# Side-chain choices in a minibinder against peroxiredoxin

The target was a peroxiredoxin, an enzyme that reduces peroxides.

Target sequence: MADKLKVGDRSIDFALQDQNRKTFKLSAHLGKWVLLSFHPLAWTSVCAKQMRALEDSKRTFDSLNILAVGISVDSVPCKKAWAESLGIVNTSLLSDFWPHGGVAQIYGILREKEGFSERANILVDRSGSIAFVRVYDLKQLPDLNEVTDFLKSR

Starting binder, 85 residues: GLSKKEDKEASRKILKEQKALLKKFKKLANSQIKLYKRRLKAAKKSSDFKSKEDKKATVAEHKLAIVQFKIDIKMGEGFVEFLKQ

Structure prediction before any mutation:
């Protein structure tokens, strides 16, 4: 089982497609804060609220130079249908489908028995280092003020 | 925080909501599987491709979409079972 990344570690680069088949590569976003918002699966209730919260926060995130992405093991076409059902248009929903859970695994948050990730918010700073890590109970909806307050307190 | 009774009620509510979401998702996914099966059949019969390579790529893309939705369904079913624990 891969060890979970800690504050101060270098982020591990990866490339995944979003719901529109556009590639997201983490290292291409140096200079921005990047929020990696992991969740178990698309088409689940708490995950839907989590992703809506990212979308609803887009204006605030833009003002703070934060790029937020959602990540789960679901396929690209599943993510596209889900984004449409949620009215998500400004937030990339990344597919960690193949290798299955590979990004969640290298970040140490894949639930190997279940085959989906923990619910987690991992903030990568503008230089590519891990600045913030929270792993949540699967029933818990993350409060994005944790992220924005963290950033403002620096 | 929550009492054991409140935790149990919250879990039951989440399970009920998830079963409804799974049903909605499966309906959509099965519709997409049917669509891609029709597209696959048409692609195999078509002579309108620029090359054999383009035809092969299109056939593979349709086969992959079918498999991906089938796996997504299985994962969703597994999540419902996980929530029952």
């Amino acid at each position: 089982m891969a060890d979970k990344l800690k504050v101060g570690d270098r982020s591990i680069d990866f490339a995944l497609q979003d719901q529109n088949r556009k590639t997201f590569k983490l290292s291409a976003h140096l200079g921005k804060w990047v929020l990696l918002s992991f969740h178990p699966l698309a088409w689940t209730s708490v995950c839907a609220k989590q992703m809506r919260a990212l979308e609803d926060s887009k204006r605030t995130f833009d003002s703070l130079n934060i790029l937020a992405v959602g990540i789960s093991v679901d396929s690209v076409p599943c993510k596209k249908a889900w984004a449409e059902s949620l009215g998500i248009v400004n937030t990339s929903l990344l597919s960690d489908f193949w290798p299955h859970g590979g990004v969640a695994q290298i970040y140490g948050i894949l639930r190997e028995k279940e085959g989906f990730s923990e619910r987690a918010n991992i903030l990568v700073d503008r230089s590519g280092s891990i600045a913030f890590v929270r792993v949540y109970d699967l029933k818990q909806l993350p409060d994005l003020n944790e992220v924005t307050d963290f950033l403002k307190s620096r | 925080g929550l009492s054991k009774k409140e935790d149990k009620e919250a879990s039951r509510k989440i399970l009920k909501e998830q079963k409804a979401l799974l049903k909605k998702f499966k309906k959509l996914a099965n519709s997409q599987i049917k669509l891609y099966k029709r597209r696959l059949k048409a692609a195999k019969k078509s002579s309108d491709f620029k090359s054999k390579e383009d035809k092969k790529a299109t056939v593979a893309e349709h086969k992959l979409a079918i498999v991906q939705f089938k796996i997504d369904i299985k994962m969703g079913e597994g999540f419902v079972e996980f929530l029952k624990q």

The site consisted largely of target loops, bearing Leu41, Trp43, Phe97 and Phe116 alongside polar residues such as Ser75 and Lys139. Target helices contributed Ser45, Pro77 and Cys78, and a strand supplied Arg21. The binder addressed this surface with two helices.

All structures and binding outcomes here were in silico predictions, not measurements. Each variant was built on, and compared with, the best design so far, called the reference.

## 1. M75G

Per the model, M75G probably lowered affinity for the target. Met75, on binder helix 2, had rested against target Leu41, His100 and Gly115, whereas glycine only grazed Leu41. Removing the side chain likely left a packing gap, and glycine may also have made the helix less stable.

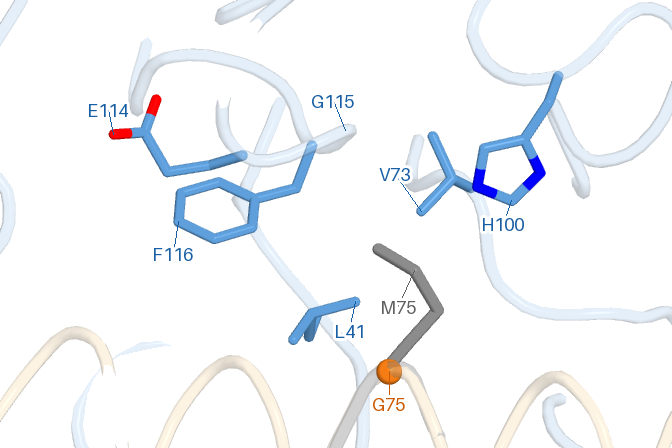
M75G near target Leu41, His100 and Gly115, with the old side chain in gray, the new in orange and target residues in blue. Throughout, dashed lines are the polar contacts of just the one model drawn; the description keeps to bonds found in a majority of the models.

## 2. E17D

For E17D, the model expected binding to hold. Glu17, on binder helix 1, had only brushed target Ser45, and the shorter aspartate made no lasting contact, so there was apparently little to lose. Binder Lys24 also slipped off target Trp43. The substitution was not kept.

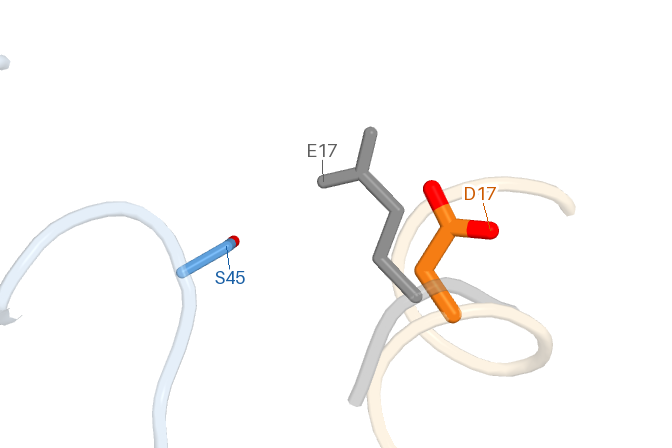
E17D beside target Ser45.

## 3. Q18V/D72R

Predicted affinity for Q18V/D72R was severely compromised. On helix 1, binder Gln18 had hydrogen-bonded to the backbone of target Trp43 and Ser45; on helix 2, binder Asp72 had bonded to target Ser75. The variant could not be placed reliably on the target, so its contacts were unknown, and neither substitution could be blamed alone.

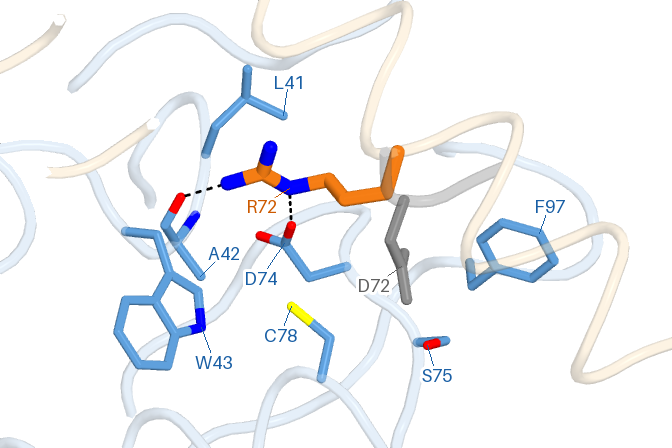
D72R among target Trp43, Asp74, Ser75 and Cys78.

## 4. Q18K

In the modelled complex, the Q18K variant bound far less favorably than the reference. Replacing binder Gln18 alone was enough to leave the binding geometry uncertain. A long, positive lysine, unable to accept hydrogen bonds, plausibly suited the target backbone around Ser45 much less well than glutamine had.

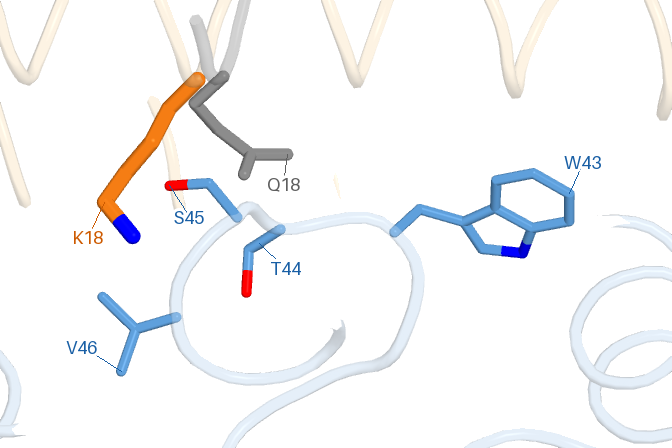
Q18K beside target Trp43, Thr44, Ser45 and Val46.

## 5. A10L

Judged against the reference, A10L conferred improved predicted binding. Ala10, on binder helix 1, had made no persistent contact, but leucine reached target Lys139, which also gained a salt bridge to binder Asp7. Leucine may have supported the hydrocarbon part of the lysine and positioned its charged tip. This variant became the reference.

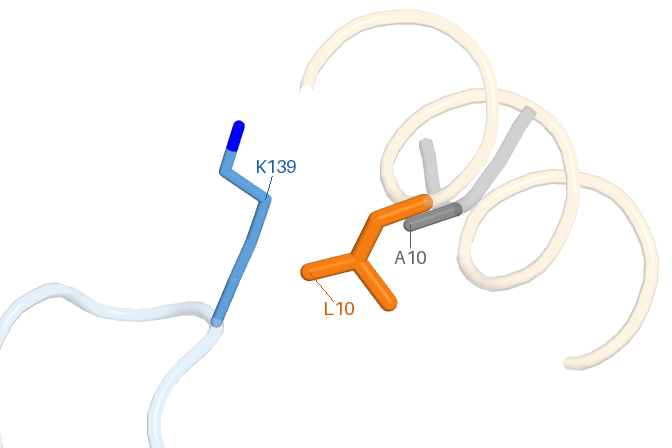
A10L next to target Lys139.

## 6. F25E

Per the model, F25E probably lowered affinity sharply. Phe25, on binder helix 1, had lain against target Trp43 and Cys78; glutamate retained only Trp43. Binder Leu28, Asp72 and Met75 each lost an interaction as well. Placing a charge in this nonpolar patch was likely costly and seemed to disturb both helices.

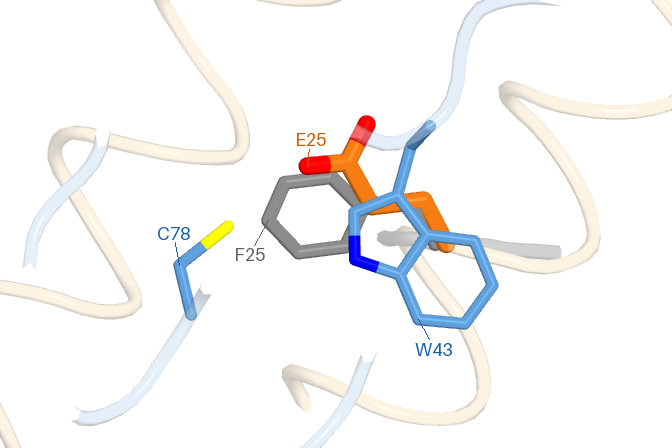
F25E with target Trp43 and Cys78.

## 7. E61I

For E61I, the model expected binding to fall steeply. In the reference, Glu61 on binder helix 2 formed a salt bridge with target Arg21, which isoleucine hardly reached. A nonpolar side chain was presumably a poor neighbor for the arginine, offering neither an opposite charge nor a hydrogen bond.

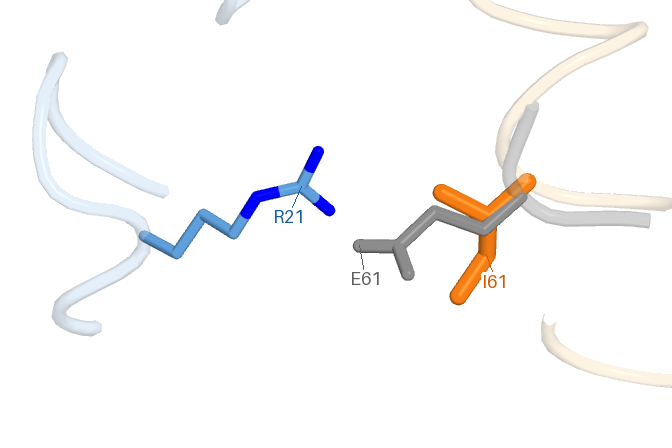
E61I next to target Arg21.

## 8. Q68H

Computed affinity for Q68H was compromised. Gln68, on binder helix 2, had fitted against target Ser75, Pro77 and Phe97, and histidine gave up the Pro77 contact. Its rigid ring perhaps followed this surface less closely than the flexible glutamine did.

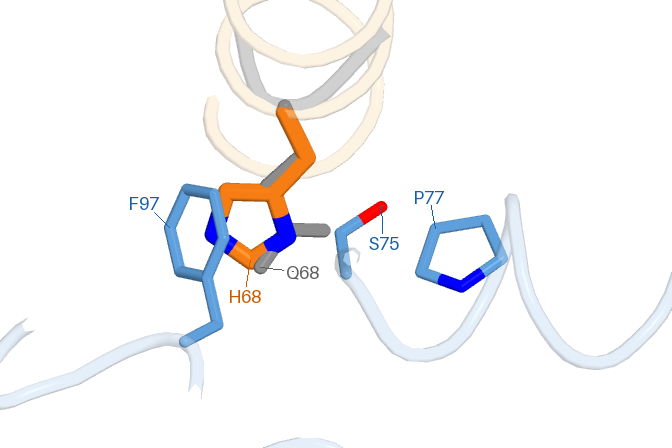
Q68H among target Ser75, Pro77 and Phe97.

## 9. Q18D

In the modelled complex, the Q18D variant bound more favorably than the reference. Binder Asp18 lost glutamine's bond to the target Trp43 backbone but stayed against Thr44 and hydrogen-bonded to both the backbone and side chain of Ser45. A short carboxylate probably suited these neighboring donors.

Elsewhere, binder Met75 gained target Phe116 and binder Phe79 gained target Pro40, although the salt bridge to target Arg21 lapsed. Q18D was carried forward with A10L.

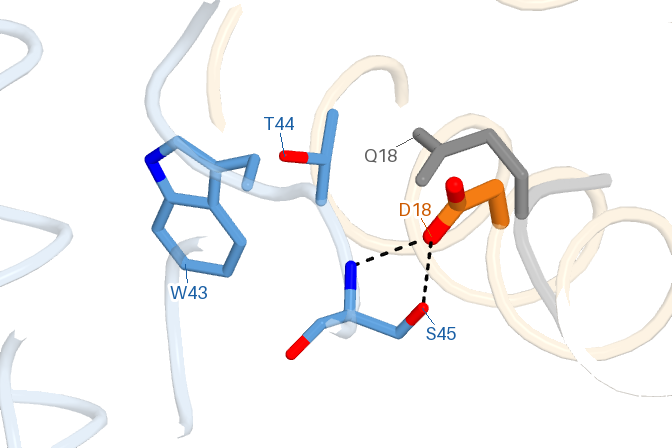
Q18D beside target Trp43, Thr44 and Ser45.

## 10. E61D/A65T

Judged against the reference, E61D/A65T conferred stronger predicted binding. On binder helix 2, Asp61 restored the salt bridge to target Arg21, and Thr65 met target Pro77 where alanine had made no stable contact. Binder Met75 also shifted from target His100, Gly115 and Phe116 to Val73 and Phe97. Either substitution could have supplied the gain, and both entered the reference.

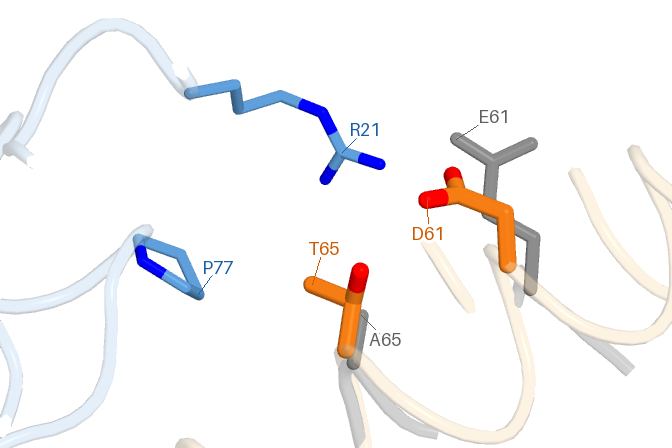
E61D/A65T with target Arg21 and Pro77.

## 11. S47P/D72N

Per the model, S47P/D72N probably left affinity about the same. Binder position 47, in a loop, did not engage the target before or after. Binder Asn72 kept the bonds to target Ser75 and replaced a like-charge pairing with target Asp74 by a hydrogen bond. The contacts did not explain why that brought no net gain, and the pair was not adopted.

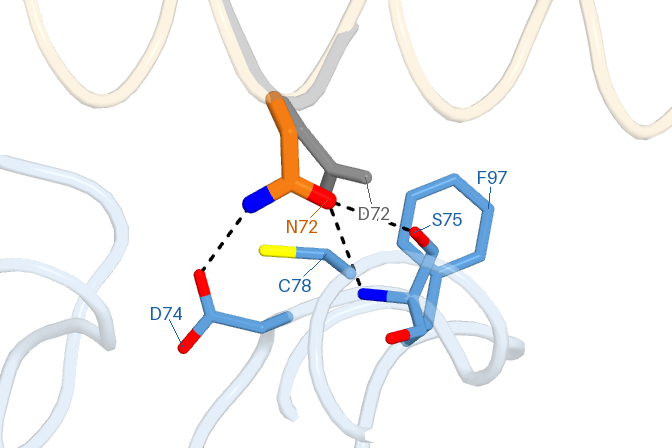
D72N among target Asp74, Ser75, Cys78 and Phe97.

## 12. D18Y/F25I

For D18Y/F25I, the model expected a large fall in binding. Binder Tyr18 lay against target Trp43 and Thr44 without aspartate's hydrogen bonds to Ser45, while binder Ile25 kept target Trp43 but lost Cys78. Other helix 1 contacts with target Ser45 and Val46 disappeared too. Tyrosine's bulk and isoleucine's shorter reach could both have contributed.

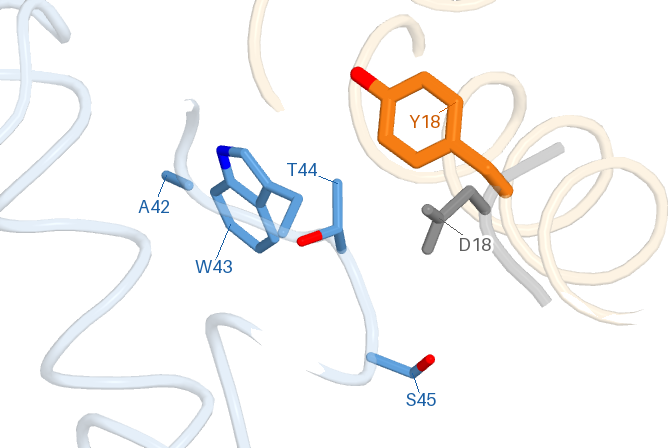
D18Y beside target Trp43, Thr44 and Ser45.

## 13. F82Y

Predicted affinity for F82Y was essentially unaltered. On binder helix 2, tyrosine preserved the ring's contacts with target Glu114, Phe116 and Leu138 and added a hydrogen bond to Arg111. That bond may only have repaid the cost of taking the hydroxyl out of water. The reference kept Phe82.

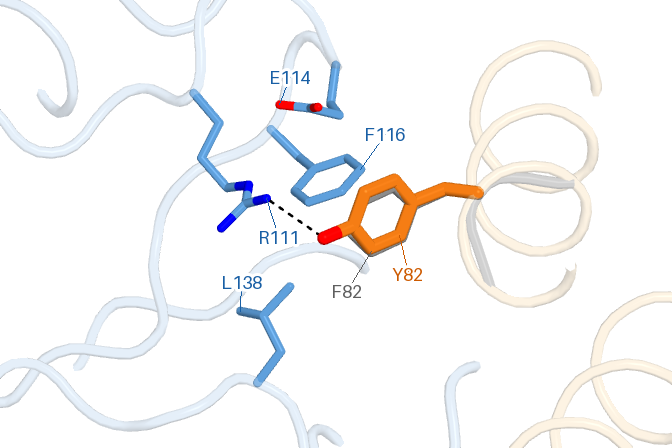
F82Y among target Arg111, Glu114, Phe116 and Leu138.

## 14. L22V

In the modelled complex, the L22V variant bound about as favorably as the reference. At this position on binder helix 1, leucine and valine each only skimmed target Trp43, so the smaller side chain apparently sacrificed little. Leucine was retained.

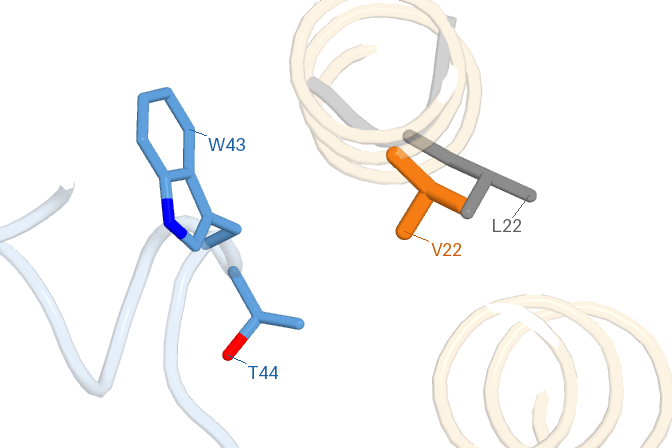
L22V near target Trp43 and Thr44.

## 15. E17H/L28P

Judged against the reference, E17H/L28P conferred diminished predicted binding. Binder His17 still touched target Ser45 but lacked the hydrogen bond that Glu17 had by then acquired. Binder Pro28 lost leucine's contacts with target Trp43 and Ala81, and the salt bridge to target Arg21 also broke. Proline may have distorted helix 1, though its effect was not isolated.

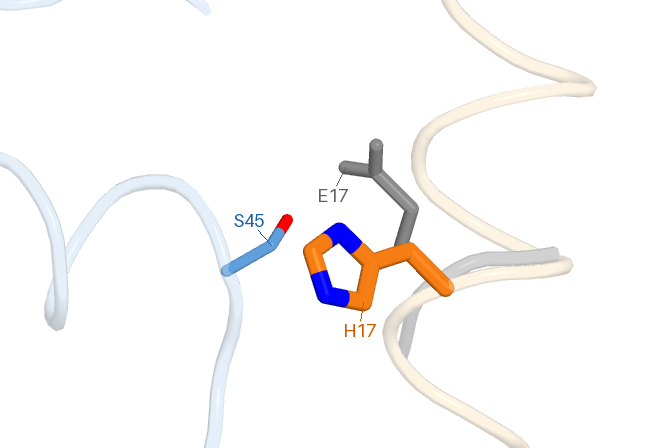
E17H beside target Ser45.

## 16. F25W

Per the model, F25W probably made little difference to affinity. Like phenylalanine, binder Trp25 covered target Trp43 and Cys78, suggesting that either aromatic ring served. Binder Leu22 gained contact with target Trp43 and Thr44, while binder Leu28 lost target Ala81. The reference kept Phe25.

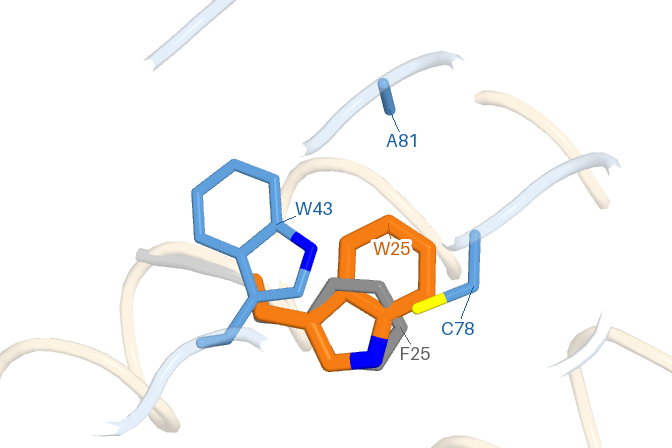
F25W with target Trp43, Cys78 and Ala81.

## 17. Q68H/D72W

For Q68H/D72W, the model expected binding to fall greatly. Binder His68 again lost target Pro77. Binder Trp72 contacted target Trp43 and Cys78 and bonded to Asp74, but gave up the hydrogen bonds to Ser75. Q68H alone had cost less, which suggested an added penalty from tryptophan, although that earlier comparison used a different reference.

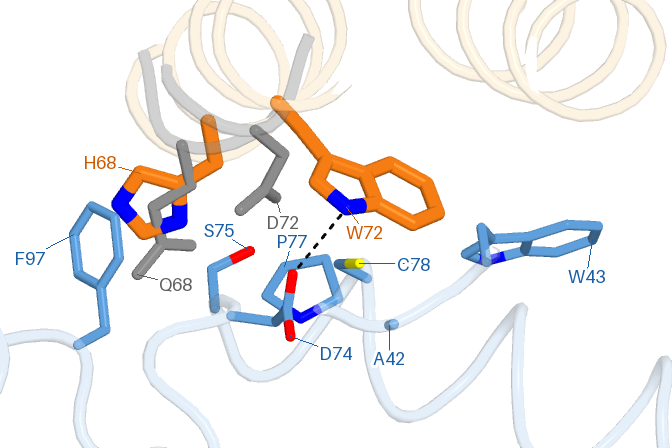
Q68H/D72W among target Trp43, Asp74, Ser75, Pro77 and Phe97.

## The final design and what the predictions favored

The best design was variant 10, carrying A10L/Q18D/E61D/A65T, and its predicted binding was far better than that of the start.

Final sequence: GLSKKEDKELSRKILKEDKALLKKFKKLANSQIKLYKRRLKAAKKSSDFKSKEDKKATVADHKLTIVQFKIDIKMGEGFVEFLKQ

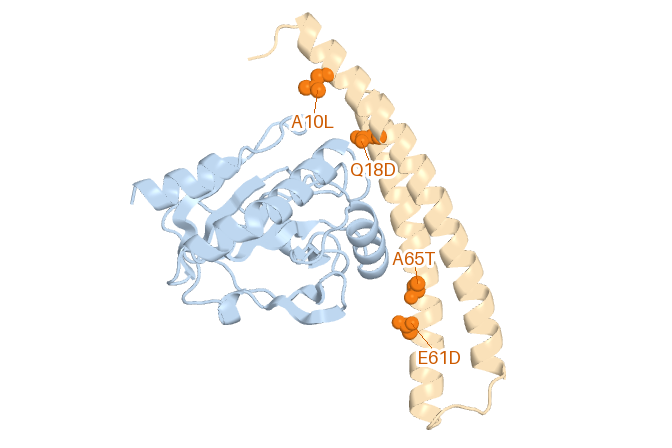
The whole final complex, with the target in pale blue, the binder in pale orange and the side chains of A10L/Q18D/E61D/A65T as orange spheres.

On binder helix 1, the predictions favored a short hydrogen-bond acceptor, aspartate, at position 18 facing target Ser45, and an aromatic ring at position 25 over target Trp43 and Cys78. They also favored leucine at binder position 10, against target Lys139.

On binder helix 2, they favored an acidic residue at position 61 opposite target Arg21, best as aspartate paired with threonine at 65. Binder position 68 preferred glutamine, which reached target Pro77, and binder position 75 preferred methionine's nonpolar bulk against target Leu41. Aspartate or asparagine at binder position 72 maintained the bonds to target Ser75, and phenylalanine or tyrosine served equally at binder position 82.

The binder residues to avoid, by these predictions, were lysine at 18, glutamate at 25, isoleucine at 61, histidine at 68 and glycine at 75. Bulky residues at 18 or 72 and proline at 28 were also suspect, though they appeared only in paired substitutions.